The target is 4-carboxymuconolactone decarboxylase from Desulfurella: MRPNMIKNAHDLILDMEKNFSDINNKSENKGKVFQDFLDEVFKDSHLDAKTKALIGVALSVQKQCKWCITYSVNLALKNGATKEEIHEAGWVAVALGGFSAYTYMQILAKSLNDLTK

The starting binder is a nanobody: QVQLQESGGGLVQAGGSLRLSCTTSGFFGSFLDMSWFRQAPGEEREFVGAIDAARGSTYYADSVKGRFTISRDNAKNTFYLQMNSLKTEDTAVYYCAAILVYPPDYYGEDGWDYWGQGTQVTVSS

The site is mostly helical. The binder's CDR1 loop lies against target M16, E17, F20, Q35 and Y71, while CDR3 reaches target H10, I13 and L14 and the stretch from N74 to K78. Numbering is sequential along each chain, rather than by an antibody scheme. All structures and binding effects here are computed, and none is measured. Each step makes replacements in the binder and is compared with the template, the best design so far.

Step 1 combines F31M and L32R in CDR1 with Y107H in CDR3. F31 rests against target L75, while the other two have no steady contact. The variant ranks worse and is dropped. It yields no reliable pose, so the loss cannot be traced to a particular contact.

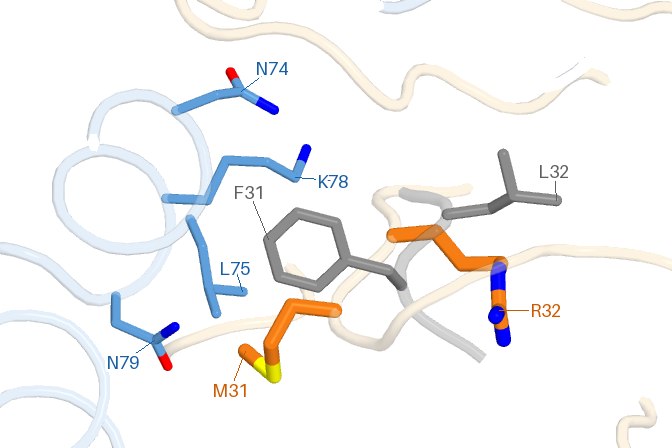
F31M and L32R near target N74, L75, K78 and N79, with old side chains gray, new ones orange and target residues blue. In every panel, a dashed line is a polar contact in that particular model; the discussion ignores those that don't recur across predictions.

Step 2 makes F31Q alone, exchanging the ring on target L75 for an amide. This is predicted to boost binding and becomes the template. Q31 keeps the L75 contact, packs against and hydrogen-bonds to target Y71, and bonds through its backbone to target K78. Glutamine probably suits this spot because it offers both packing and a polar partner for the tyrosine.

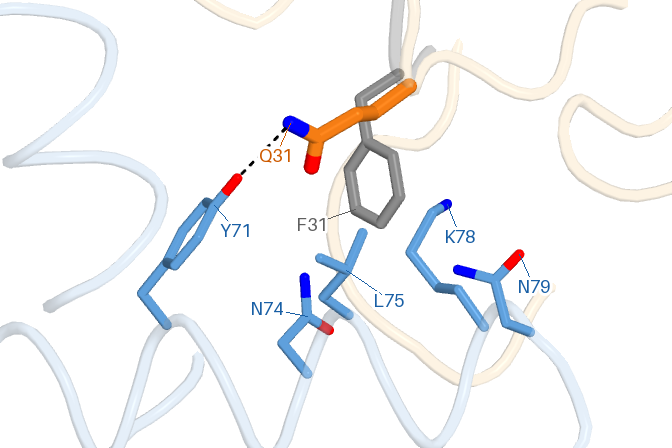
F31Q among target Y71, L75 and K78.

Step 3 is P104R, at a CDR3 proline with no steady target contact. It ranks far better and is carried forward. R104 lies against target K117, while a few contacts elsewhere lapse, including that of Q31 with target L75. Contact between two positive residues hardly explains so large a gain; removing proline may let the loop settle more favorably.

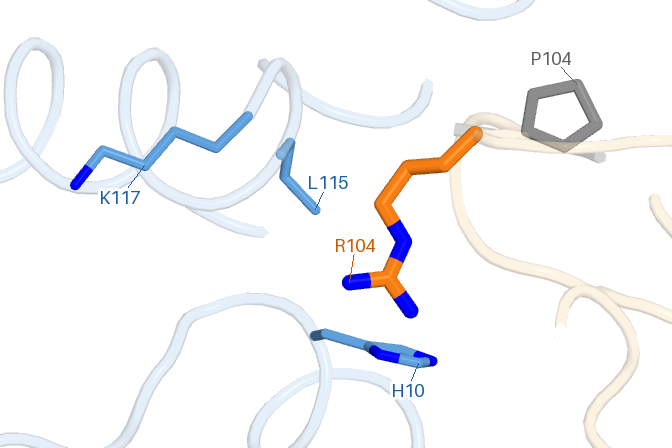
P104R near target H10, L115 and K117, with the old binder laid onto the new pose.

Step 4 brings together G29Y, L100T and Y102K. G29 grazes target Q35, L100 packs against target I13 and E17, and Y102 covers target L77, K78 and T116. The result ranks far worse, and the template stays. Y29 gains hydrogen bonds to target K32 and D36, but T100 keeps only backbone bonds and K102 hardly reaches the surface. The lost CDR3 packing probably outweighs the new polar contacts.

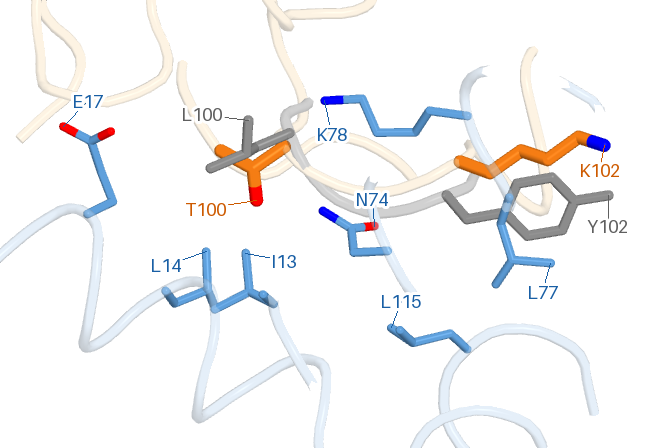
L100T and Y102K beside target I13, E17, N74, L77 and K78.

Step 5 tries P103N, at another proline without a steady partner. The ranking is essentially unchanged, so the template stands. N103 also makes no lasting contact, which suggests a tolerant position.

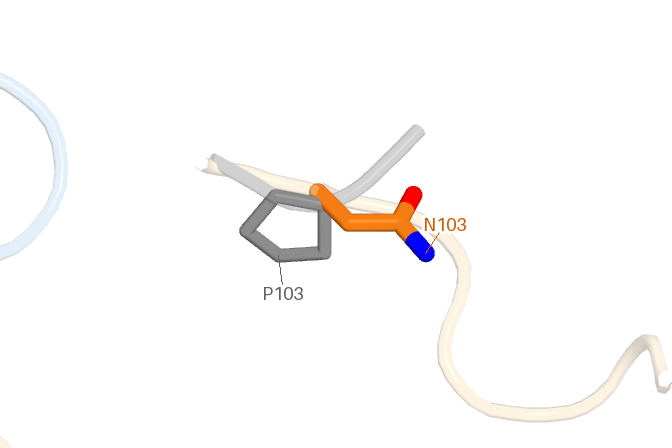
P103N, with no target residue close enough to draw.

Step 6 introduces G26Y, F28W, L100W and Y102W. G26 skims target E17, S21 and Q35, F28 sits against target M16, E17, F20 and Y71, and L100 and Y102 pack around target I13 and L77, respectively. The set is predicted to diminish binding sharply and is discarded. No dependable pose emerges. Four larger side chains may overcrowd the interface, though none can be blamed individually.

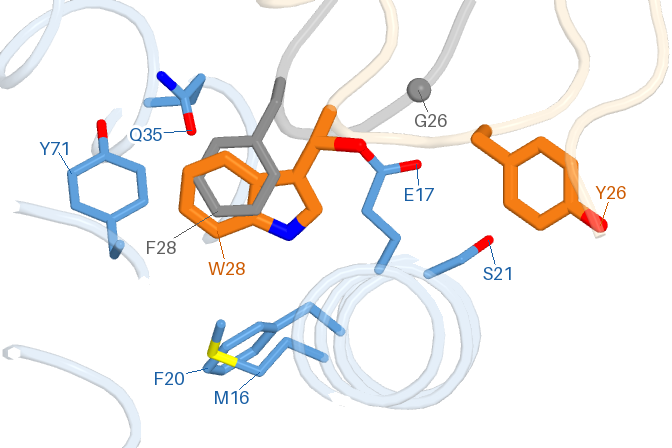
F28W and G26Y near target M16, E17, F20, S21, Q35 and Y71.

Step 7 makes G26M, F27Y, Y102H and D113Y. Next to the lightly engaged G26, F27 packs among target F20, N24, Q35 and L38. Y102 covers target L77, K78 and T116, and D113 hydrogen-bonds to target H10. This variant ranks worse and is set aside. M26 meets target E17 and Y27 bonds to the backbone of target G31, but Y27 loses target L38 and its backbone bonds to S21 and Q35. H102 packs only against L77, and Y113 gives up the H10 bond. Any of these losses could contribute.

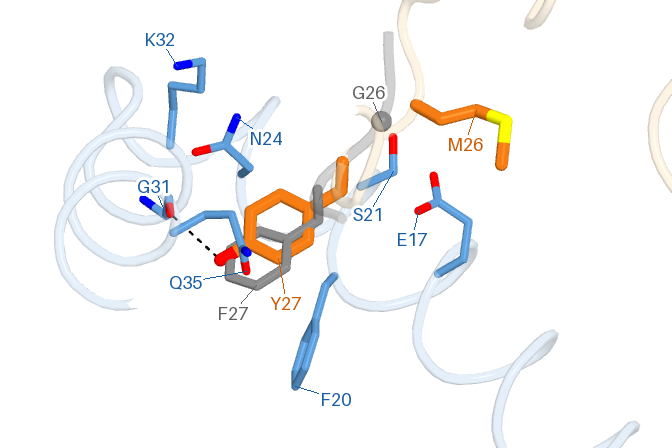
F27Y and G26M beside target E17, F20, S21, N24, G31 and Q35.

Step 8 combines S57T in CDR2 with I99T, V101I and P103G. V101 contacts target H10 and I13, I99 brushes target K78, and the others have no steady partner. The combination ranks better, and all four enter the template. I101 also reaches target L14, and F27 picks up target F34, although D113 loses its bond to H10. Fuller hydrophobic packing may help, but this step isolates no single replacement.

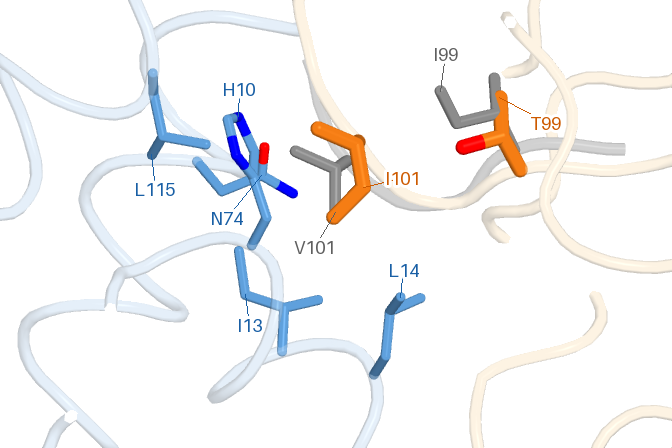
V101I and I99T near target H10, I13, L14 and N74.

Step 9 is Y102W, at the ring lying over target L77 and K78. Predicted binding diminishes, so tyrosine stays. W102 keeps that packing, adds target T116 and bonds to the L77 backbone. Elsewhere, however, F27 loses its backbone bond to target E17 and I101 leaves target L14. The larger ring may gain local contacts at the expense of the overall fit.

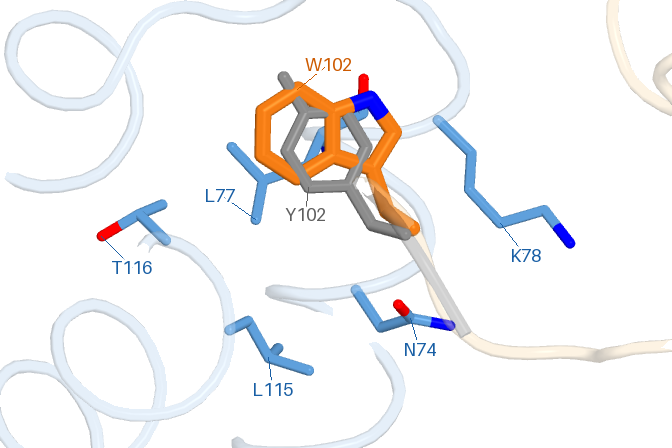
Y102W against target N74, L77, K78 and T116.

Step 10 applies I101V, shortening the side chain on target H10, I13 and L14. It ranks about level with the template, which keeps I101. Valine loses L14, while R104 gains a hydrogen bond to target H10. Either branched residue seems adequate, so isoleucine alone is unlikely to explain step 8.

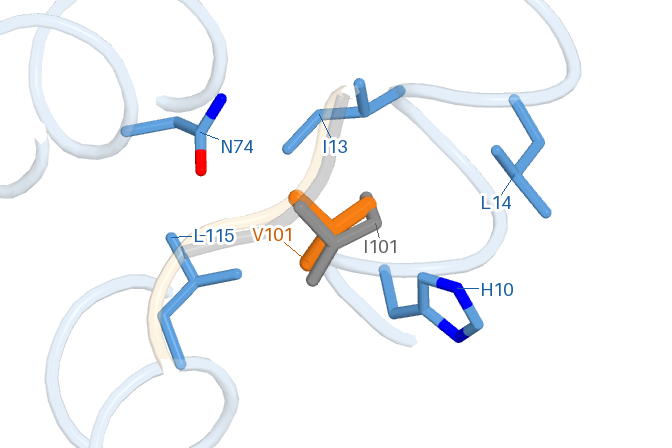
I101V beside target H10, I13 and L14.

Step 11 tests L100V, where leucine packs against target I13 and E17 and bonds through its backbone to target N74 and K78. Predicted binding hardly changes, and leucine is retained. V100 loses the packing but keeps both bonds, and binder D33 forms a salt bridge with K78. The backbone may matter more here than the side chain's reach.

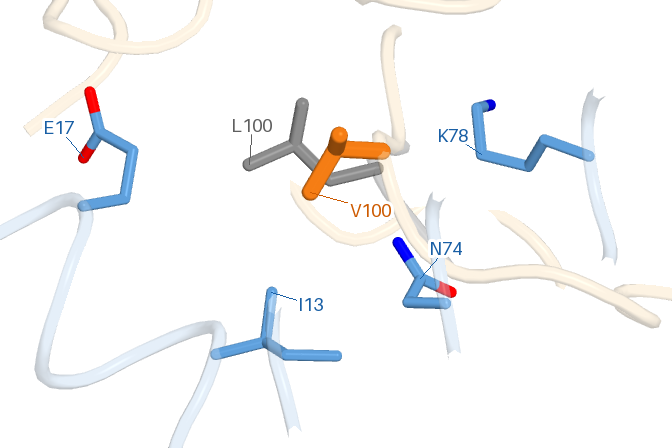
L100V near target I13, E17, N74 and K78.

Step 12 makes F27T, F28Y, Q31D and R55Q. The two phenylalanines cover the patch around target M16, F20, F34 and L38, Q31 bonds to target Y71, and R55 grazes target G80. The variant ranks far worse and is not kept. T27 and Y28 lose that hydrophobic packing, D31 sits near the like-charged target D39, and Q55 has no steady contact. Poorer burial and charge repulsion are both plausible causes.

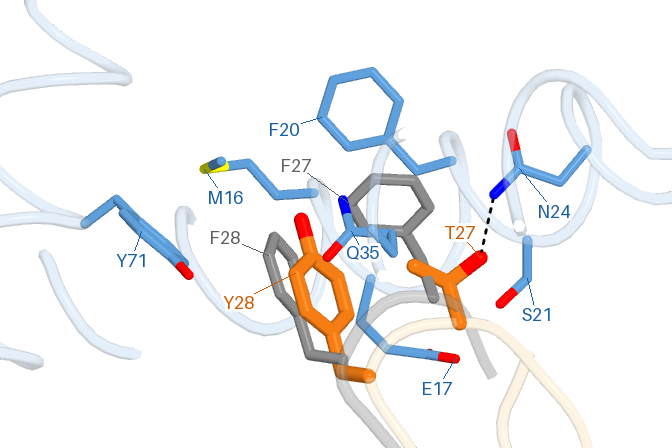
F27T and F28Y among target M16, E17, F20, N24, Q35 and Y71.

Step 13 is S30V, at a serine that hydrogen-bonds to target D39. It is predicted to diminish binding greatly, and the template holds. The pose shifts: V30 now lies against target Y71, L75 and K78, and F27 loses its backbone bonds to target E17 and S21. Valine has no hydroxyl to offer D39, and its move toward less polar surroundings probably pulls CDR1 out of register.

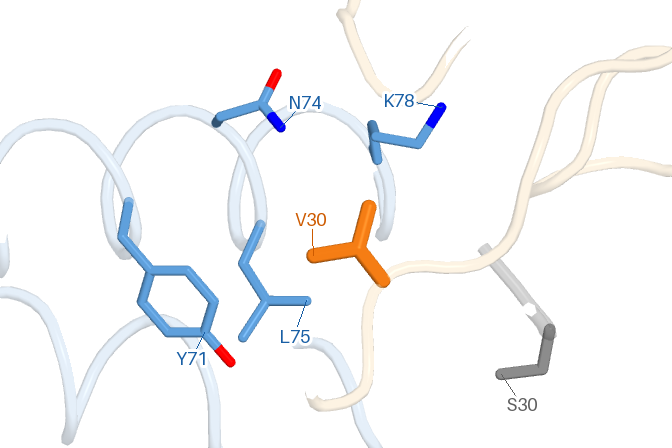
S30V near target Y71, L75 and K78, with the old binder laid onto the new pose.

Step 14 joins F27K, I101W and Y114W. F27 occupies the patch at target F20, F34 and L38, I101 meets target H10, I13 and L14, and Y114 also leans on L14. This set ranks far worse and is dropped. Without a trustworthy pose the cause is uncertain, but a charge in a hydrophobic patch and extra bulk around L14 could each disrupt the fit.

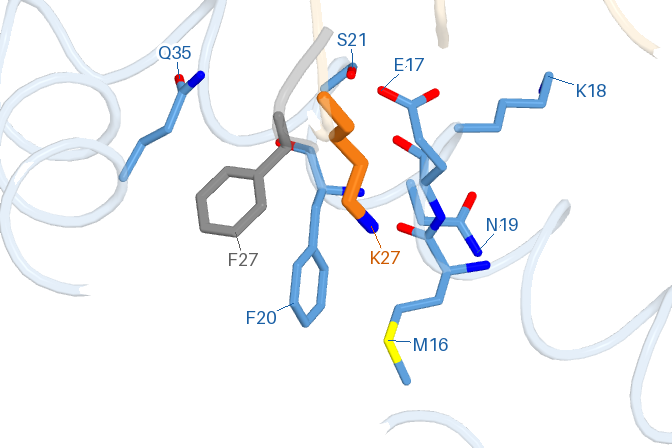
F27K near target E17, F20, S21 and Q35, with the variant laid onto the earlier design's pose.

Step 15 tries L100H, at the leucine on target I13 and E17. It ranks worse, leaving the template as it is. H100 keeps that packing and the backbone bond to target N74 but loses the one to target K78. Since valine kept both bonds at no evident cost, the likely problem is that the ring disturbs the backbone's placement.

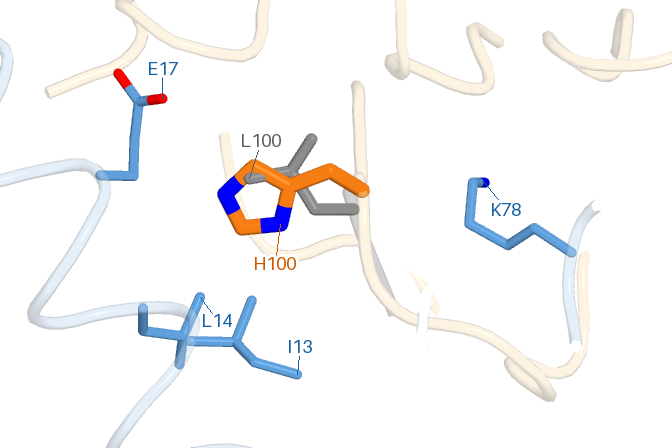
L100H beside target I13, L14, E17 and K78.

Step 16 combines T99S, I101V and G103N. T99 only brushes target K78, I101 rests on target H10, I13 and L14, and G103 has no steady partner. Together they are predicted to boost binding, and all are kept. S99 bonds through its backbone to K78, V101 holds the same packing, and N103 stays free. The D33 salt bridge to K78 and the D113 bond to H10 return. V101 and N103 were each neutral earlier, which hints at a role for serine, but it is never tested alone.

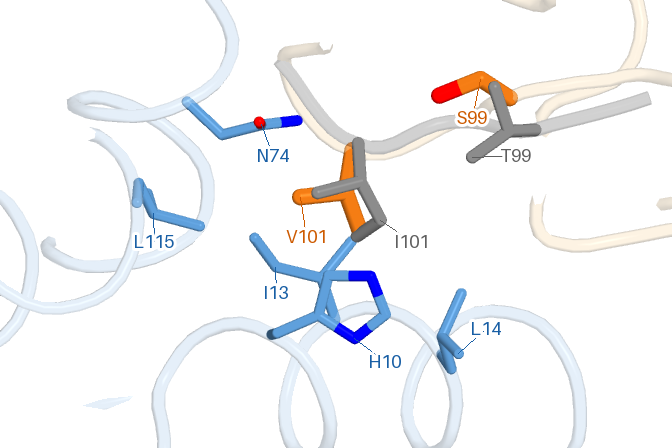
I101V and T99S near target H10, I13, L14 and N74.

The design from step 16 is the best overall. It carries F31Q, S57T, I99S, P103N and P104R, ranks far better than the start, and has a confidently predicted interface.

Its sequence is: QVQLQESGGGLVQAGGSLRLSCTTSGFFGSQLDMSWFRQAPGEEREFVGAIDAARGTTYYADSVKGRFTISRDNAKNTFYLQMNSLKTEDTAVYYCAASLVYNRDYYGEDGWDYWGQGTQVTVSS

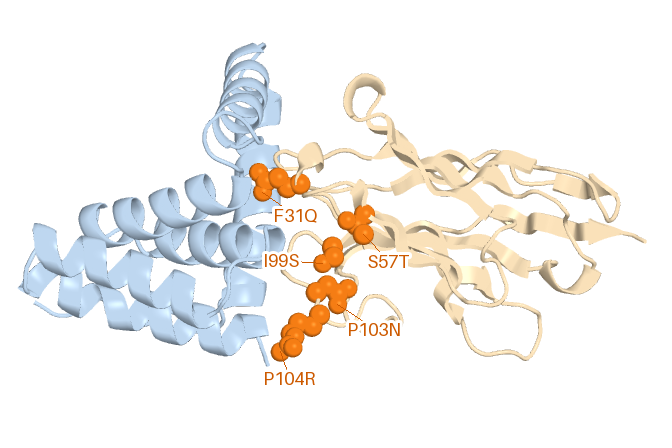
The final complex, with the target pale blue, the binder pale orange and side chains that differ from the start as orange spheres.

Against this target, the predictions favor an interface carried by CDR1 and CDR3. In CDR1, they favor phenylalanines at 27 and 28 for the hydrophobic surface around target F20, although these positions were varied only in groups. Polar partners are preferred next door, with serine at 30 for target D39 and glutamine at 31 for target Y71, while D33 pairs with target K78.

In CDR3, the favored arrangement lets the backbone at 99, 100 and 102 bond to target N74 and K78. It uses a small residue at 99, leucine or valine at 100, valine or isoleucine at 101, and tyrosine at 102. Position 103 is tolerant, and arginine is strongly preferred to proline at 104, for reasons the contacts leave open. The predictions argue against valine at 30, histidine at 100 and tryptophan at 102. Less directly, they also disfavor lysine at 27, aspartate at 31 and several bulky rings added at once.